Interviewer: A methionine on a helix of our target, an Fe-S oxidoreductase, lies against two loops of a nanobody.

The target sequence is: MVGGCEESKRIRRKELRKVAEIYDWIDQQLASHGNLAGQCDACGRCCDFDTYDHRLYVTGPELMYLAAGLNVEKLRPMPSGRCPYNIDGKCSVYEYRFAGCRIFCCKGDVDFQSRLSEAVLKKLKSLCTELGIPYLYRDLASALNELSIG

The starting nanobody is: DVQLVESGGGLVQPGGSLRLSCAASGFTFRLAGMGWFRQAPGKEREFIGAILAVYGETYYAVSEKGRFTISRDNSKNTLYLQMNSLRPEDTAVYYCAAAKREPLDFDEPENYDYWGQGTLVTVSS

Modelled complex:
Amino acid sequence: MVGGCEESKRIRRKELRKVAEIYDWIDQQLASHGNLAGQCDACGRCCDFDTYDHRLYVTGPELMYLAAGLNVEKLRPMPSGRCPYNIDGKCSVYEYRFAGCRIFCCKGDVDFQSRLSEAVLKKLKSLCTELGIPYLYRDLASALNELSIG
Amino acid sequence: DVQLVESGGGLVQPGGSLRLSCAASGFTFRLAGMGWFRQAPGKEREFIGAILAVYGETYYAVSEKGRFTISRDNSKNTLYLQMNSLRPEDTAVYYCAAAKREPLDFDEPENYDYWGQGTLVTVSS
């Protein structure tokens, strides 16, 4: 439950800090398991979700991290099955990549990525419970096109 | 180019109602945190309320609780301020603002980067 304005500000700062910690944890897991994490050729193909039968799902805290860090002039809707932040095969919002984008590598071990994804989702769900934030897990297109959880 | 244009101000009698509009362009409207502020003659710019993008939550200054309602229409890229039970003390220039990034300190004018030119509301008999 969110109290007055000052309590809400405190909760948001904590939310952003915890997301940053989760993202750092992901990086540590990838570095510690390099043989399973794989190496990306930066071809950009996985960002075409419809063509490669691939869906990216995101949570509110991940969206808050992006929205708090990215200039509003760079925020994009997603009118197609392709990630709007993939510019010429490169992620234009790399510093604010969602958890799924940080974990996935087409050359990486599927079981490792699945386990890491599950662990990260548990961390994100716990964050939401702790801070009283509704846990909503939506595909990226829905999140970017239909923001305003209301 | 980010542009915010307020409209709907005017003269209204005490106890009356008024709806202000803020037409926005130059950014993805539904992804931006936005706020309403006002400035009466001789006073500092005062926070009225904000609507944030990610969770869609609205926040209001304590003094305005219950009289004002913020909403947005994403299909029209327009932010609204519905003002009811207006008093002479509500006379001010009303400003729409948008933040470059989701504003953590949403009640401080310094955290908003884009401002409209304002619309005058006069509450008088």

What is the evidence for how they fit together?

Designer: Every structure and every effect on binding here is computed rather than measured. Numbering runs sequentially along each chain, without an antibody scheme. Each trial alters the incumbent, meaning the best nanobody so far, and is compared with it.

Interviewer: Take Leu104→Asp in CDR3, where the leucine rests against target Arg12 and Leu16. Is the variant predicted to bind more strongly or more weakly?

Designer: More weakly, so the leucine stays. The variant has no reliable modelled position on the target. Aspartate might seem a good partner for arginine, but this spot probably wants nonpolar contact with Leu16 and the hydrocarbon stem of Arg12.

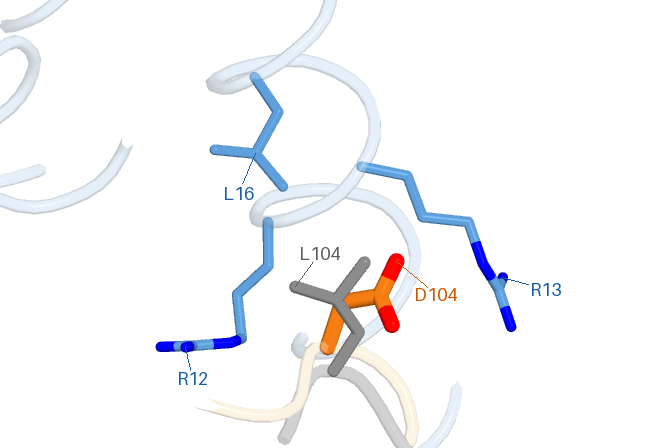
Leu104→Asp, with the old side chain in gray, the new one in orange, and target Arg12, Arg13 and Leu16 in blue. Here and below, any dashes link polar atoms that lie close in one sampled model; a bond that most other predictions lack is treated as absent in the text.

Interviewer: In CDR2, Tyr55 touches target Glu15, Gly60, Met64 and Ile133, and hydrogen-bonds to Glu15 and the Gly60 backbone. Is predicted binding preserved, improved or reduced by Tyr55→Phe?

Designer: Greatly reduced, and the tyrosine is kept. No dependable structure emerges, but phenylalanine lacks only the hydroxyl, so losing its hydrogen bonding is the likely cause.

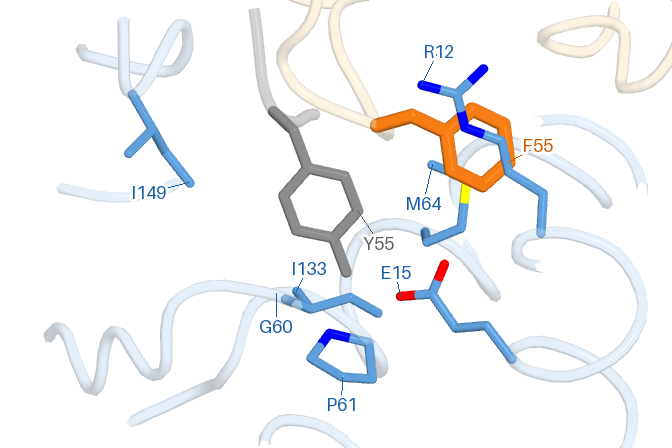
Tyr55→Phe overlaid on the incumbent's pose, near target Glu15, Gly60, Met64 and Ile133.

Interviewer: Back at the leucine touching target Arg12 and Leu16, does Leu104→Ile make a better binder?

Designer: Yes, it is predicted to, and it becomes the incumbent. Isoleucine touches the same two residues, so the contacts alone don't explain the gain. Branching closer to the backbone may suit the surface or steady the loop.

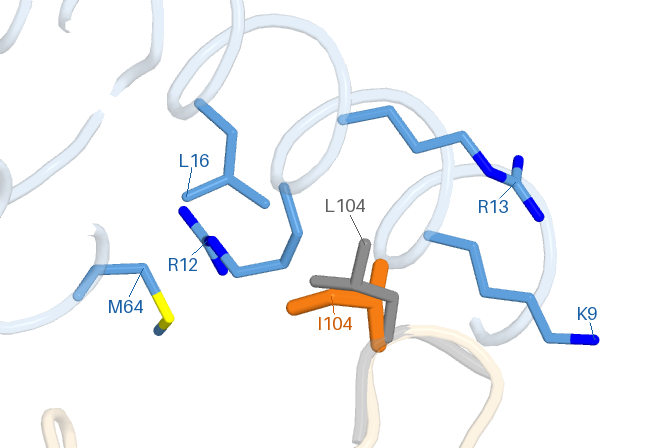
Leu104→Ile beside target Arg12, Arg13 and Leu16.

Interviewer: In CDR1, Phe27 grazes target Val72, and Arg30 hydrogen-bonds to the backbone of target Asn145. Phe27→Leu with Arg30→Lys would impair recognition: true?

Designer: Not true; predicted recognition stays steady, and neither is adopted. Leucine still grazes Val72 and lysine keeps the hydrogen bond, so each seems to do its predecessor's job.

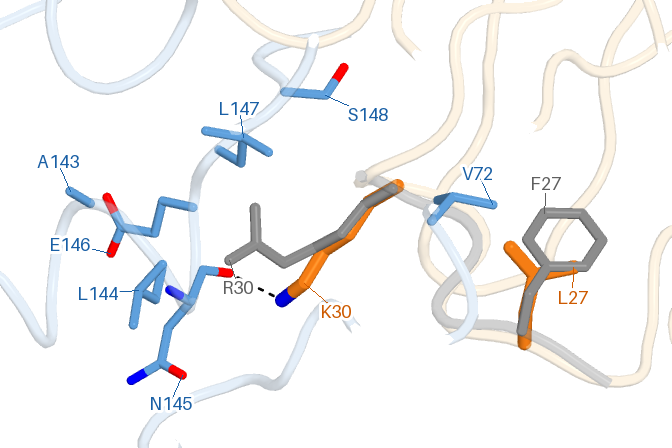
Phe27→Leu and Arg30→Lys, with target Val72 and Asn145.

Interviewer: Tyr59→Thr replaces a CDR2 ring lying against target Ser8. Stronger or weaker than the incumbent?

Designer: Weaker in the prediction, so Tyr59 remains. Threonine only brushes target Gly4, Cys5 and Ser8. It is probably too short to supply the contact that the ring provides.

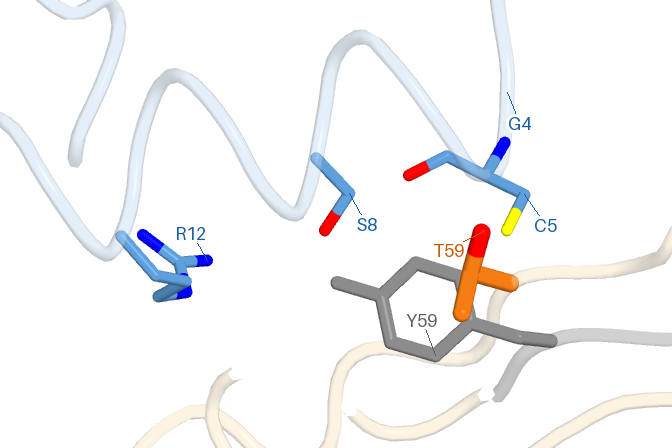
Tyr59→Thr near target Gly4, Cys5 and Ser8.

Interviewer: Thr28 in CDR1 just reaches target Leu75 and Pro77. Does Thr28→Ile preserve, improve or reduce binding?

Designer: It preserves predicted binding, and the incumbent stands. Isoleucine settles against target Arg76 and Pro77, but extra contact here apparently adds little.

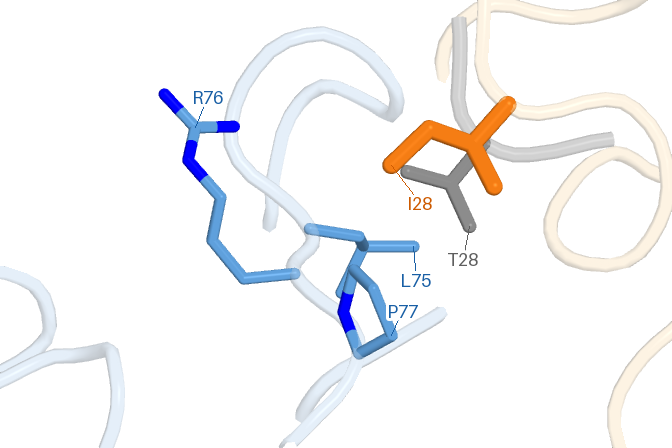
Thr28→Ile beside target Leu75, Arg76 and Pro77.

Interviewer: Asp107 in CDR3 forms a salt bridge with target Lys9, yet sits near the like charge of target Glu6. Is the Asp107→Gln version a better binder?

Designer: No, it is predicted to be poorer and is dropped. Glutamine touches target Cys5, but the salt bridge goes, as does the contact between the nanobody's Phe106 and Lys9. The attraction to Lys9 probably outweighs the repulsion from Glu6.

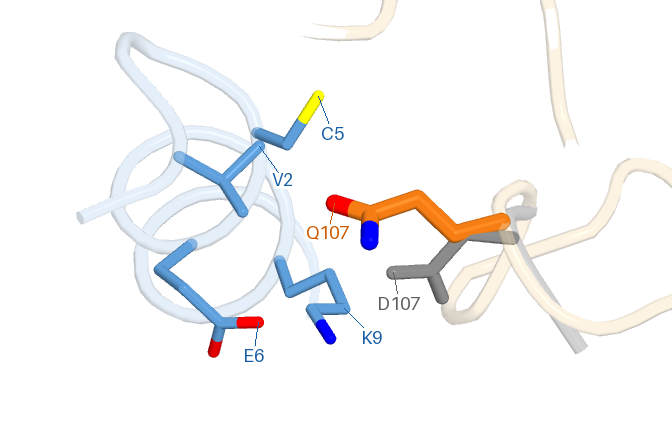
Asp107→Gln near target Cys5, Glu6 and Lys9.

Interviewer: Suppose I say that Arg30→Lys alone, at the hydrogen bond to target Asn145's backbone, impairs recognition. Is that true?

Designer: No, computed recognition is about the same, and the incumbent is unchanged. Lysine makes the same bond, which suggests either donor serves.

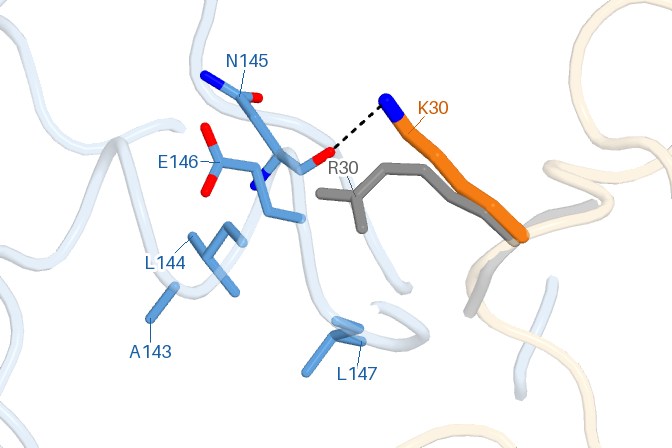
Arg30→Lys beside target Leu144, Asn145 and Leu147.

Interviewer: Val54 in CDR2 contacts target Leu63 and Met64. Lys100 in CDR3 touches target Asn71 and shares a backbone hydrogen bond with target Val72. With Val54→Ile and Lys100→Glu together, is binding stronger or weaker?

Designer: Stronger, by prediction, and both carry forward. Ile54 keeps the valine's contacts and also reaches target Ala67 and Leu147. Glu100 exchanges the lysine's contacts for a salt bridge with target Lys74. Fuller hydrophobic packing and better charge matching could each help, but this trial can't separate them.

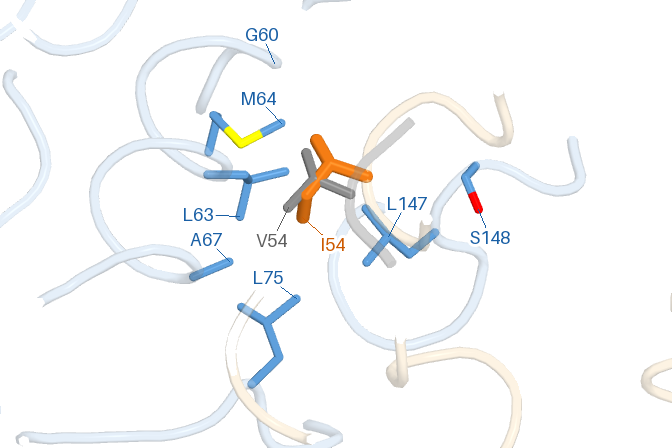
Val54→Ile among target Leu63, Met64, Ala67 and Leu147.

Interviewer: The nanobody's Glu100 now pairs with target Lys74, while its Ile104 touches target Arg12, Leu16 and Ala68. How does binding fare after Glu100→Val plus Ile104→Leu?

Designer: Predicted binding is reduced, so neither is kept. Val100 touches Lys74 without a salt bridge, and Leu104 retains only Arg12. Both losses may matter. The earlier comparison at 104 favors isoleucine, so we can't simply blame the missing charge.

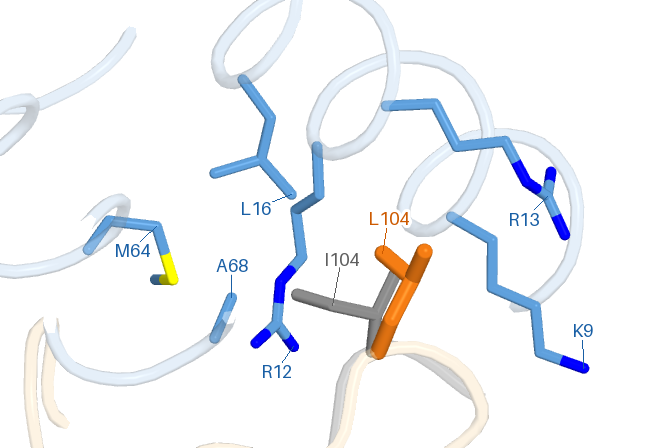
Ile104→Leu with target Arg12, Leu16 and Ala68.

Interviewer: In this incumbent, Arg30 leans on target Asn145 and hydrogen-bonds to the target backbone there and at Leu144. Does Arg30→Tyr give a better binder?

Designer: Yes, the prediction favors it, and it takes over as incumbent. Tyrosine keeps those interactions and adds contact with target Leu147. It probably helps by combining a hydrogen-bond donor with a broad nonpolar face. The nanobody's Glu100 also gains a backbone hydrogen bond with target Leu75.

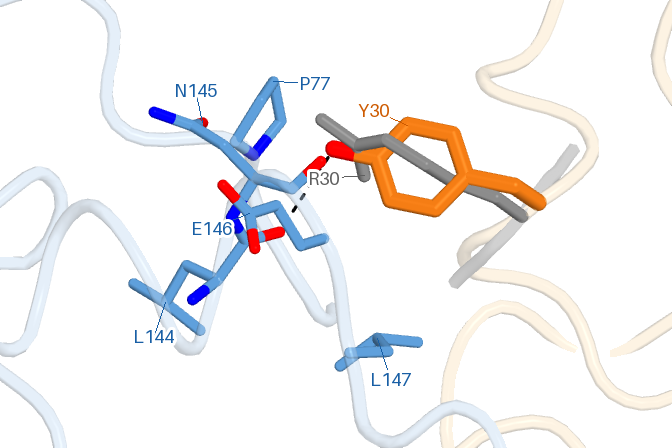
Arg30→Tyr beside target Leu144, Asn145 and Leu147.

Interviewer: Asp107 still pairs with target Lys9, close to target Glu6. True or false: Asp107→Asn would impair recognition?

Designer: True, as modelled, so aspartate stays. Asparagine is nearly the same shape and hydrogen-bonds to Lys9, but it is neutral. Together with the glutamine result, that points to the charge as the useful feature.

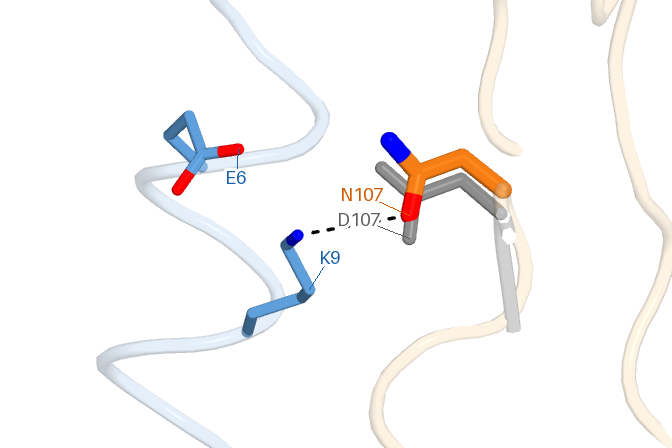
Asp107→Asn with target Glu6 and Lys9.

Interviewer: Tyr55 now nestles among target Arg12, Glu15, Gly60, Met64 and Ile133, with its hydrogen bonds intact. Does Tyr55→Glu strengthen or weaken binding?

Designer: It is predicted to weaken it sharply and is rejected. The variant's placement is uncertain, but glutamate gives up the ring and would probably bring a negative charge close to Glu15.

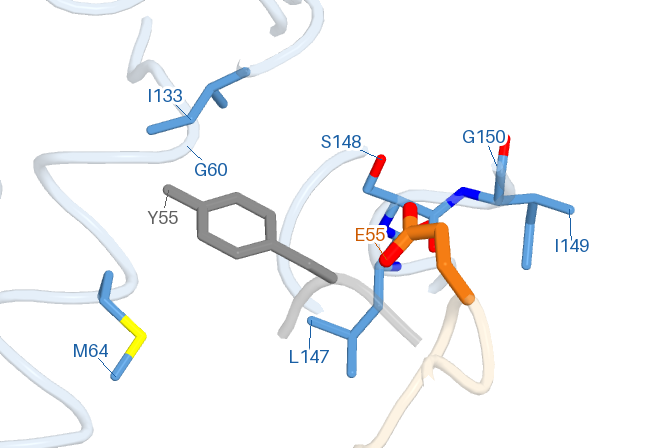
Tyr55→Glu overlaid on the incumbent's pose, near target Gly60, Met64 and Ile133.

Interviewer: Arg101 in CDR3 lies against target Leu70. Does binding hold, rise or fall with Arg101→Val?

Designer: It falls in the prediction, so arginine remains. Valine touches target Ala67 and Lys74 as well as Leu70, so local contacts don't explain the drop. The cause may be a rearrangement around target Arg12, which gains bonds to the nanobody's Glu102 and Pro103 but loses its salt bridge with Glu57 and its contact with Tyr55, both in CDR2.

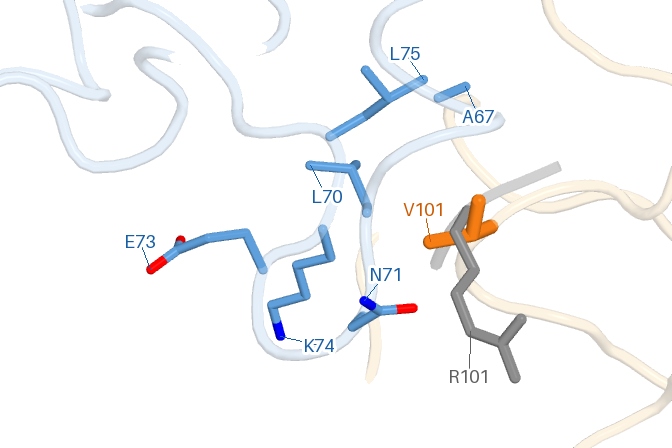
Arg101→Val near target Ala67, Leu70 and Lys74.

Interviewer: Tyr59 touches and hydrogen-bonds to target Ser8, and Asp105 in CDR3 forms salt bridges with target Lys9 and Arg13. Is a nanobody with Tyr59→Arg and Asp105→Pro better than the incumbent?

Designer: No, it is expected to bind far more poorly, and both are discarded. There is no trustworthy structure to inspect. Adding a positive charge and removing a negative one beside a basic helix could both hurt, and proline may distort the loop, but their shares are unknown.

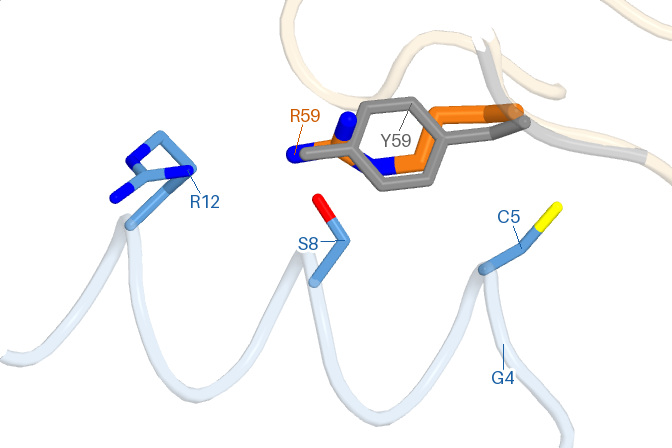
Tyr59→Arg overlaid on the incumbent's pose, near target Ser8 and Arg12.

Interviewer: Consider Tyr55→Gln, replacing the tyrosine bonded to target Glu15 and the Gly60 backbone. Is it true that recognition would suffer?

Designer: True, predicted recognition suffers badly, and Tyr55 stays. Again the complex can't be placed with confidence. Glutamine offers hydrogen bonding without a ring, and phenylalanine a ring without the hydroxyl, so the site appears to need both.

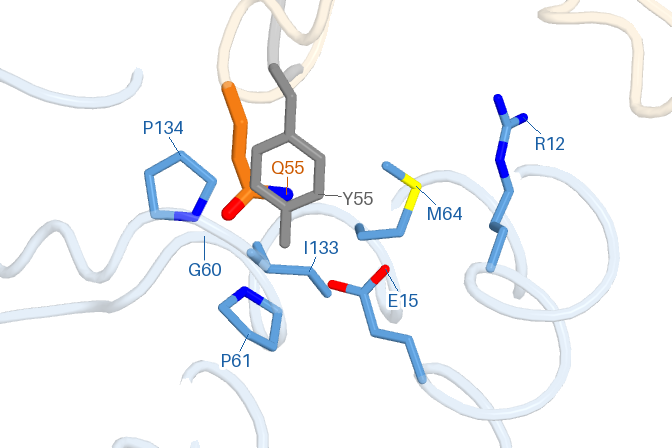
Tyr55→Gln among target Arg12, Glu15, Gly60 and Met64.

Interviewer: Glu102 in CDR3 rests on target Met64 and Ala67, with a backbone-to-backbone hydrogen bond to the latter. Is the Glu102→Val variant stronger or weaker?

Designer: It is a stronger predicted binder and becomes the incumbent. Valine keeps those interactions and adds target Ala68, and a nonpolar side chain probably suits this patch better than a charged one. CDR1 contacts shift too: Phe29 meets target Lys74, and Tyr30 gains a backbone hydrogen bond with target Leu75, while Leu31 loses its contacts with target Leu75 and Arg76.

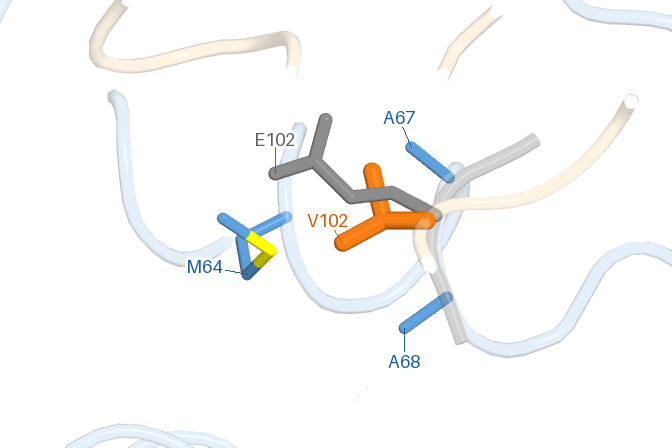
Glu102→Val beside target Met64, Ala67 and Ala68.

Interviewer: Which design is best overall?

Designer: This one, carrying Arg30→Tyr, Val54→Ile, Lys100→Glu, Glu102→Val and Leu104→Ile. It is predicted to bind far better than the starting nanobody, and its interface is modelled with confidence.

Its sequence is: DVQLVESGGGLVQPGGSLRLSCAASGFTFYLAGMGWFRQAPGKEREFIGAILAIYGETYYAVSEKGRFTISRDNSKNTLYLQMNSLRPEDTAVYYCAAAERVPIDFDEPENYDYWGQGTLVTVSS

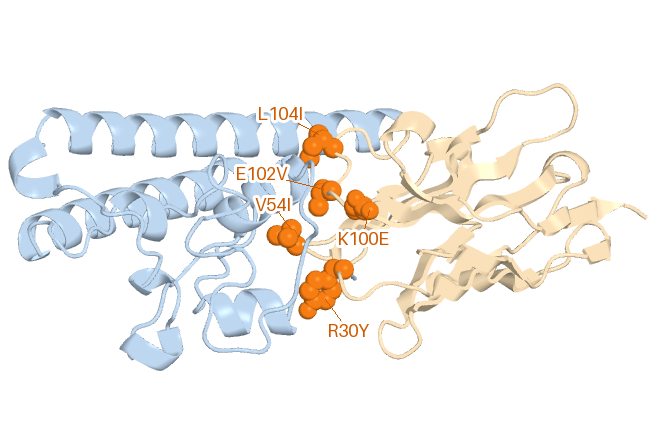
The whole final complex, with the target in pale blue, the nanobody in pale orange, and side chains that differ from the start as orange spheres.

Interviewer: What does this target want from a binder?

Designer: Above all, the predictions favor tyrosine at nanobody position 55, with its ring against target Met64 and hydrogen bonds to target Glu15 and Gly60. They also favor tyrosine at 30, where it combines packing with a bond to the target backbone, and keeping Tyr59 against target Ser8.

Branched hydrophobic side chains are preferred on the helical surfaces: valine at 102 against target Met64, Ala67 and Ala68, and isoleucine at 104 against target Arg12 and Leu16. Isoleucine at 54 and glutamate at 100, the latter facing target Lys74, are supported as a pair.

The target's basic helix appears to want acidic partners. The clearest case is Asp107 opposite target Lys9. The nanobody's Asp105 and Glu57 pair with target Arg13 and Arg12, though neither is tested alone.

The predictions argue against replacing Tyr55, putting aspartate at 104, neutralizing 107, or shortening 59 to threonine or 101 to valine. They also caution against choosing a side chain just because it touches more of the target, which brings no gain at 28 and accompanies a loss at 101.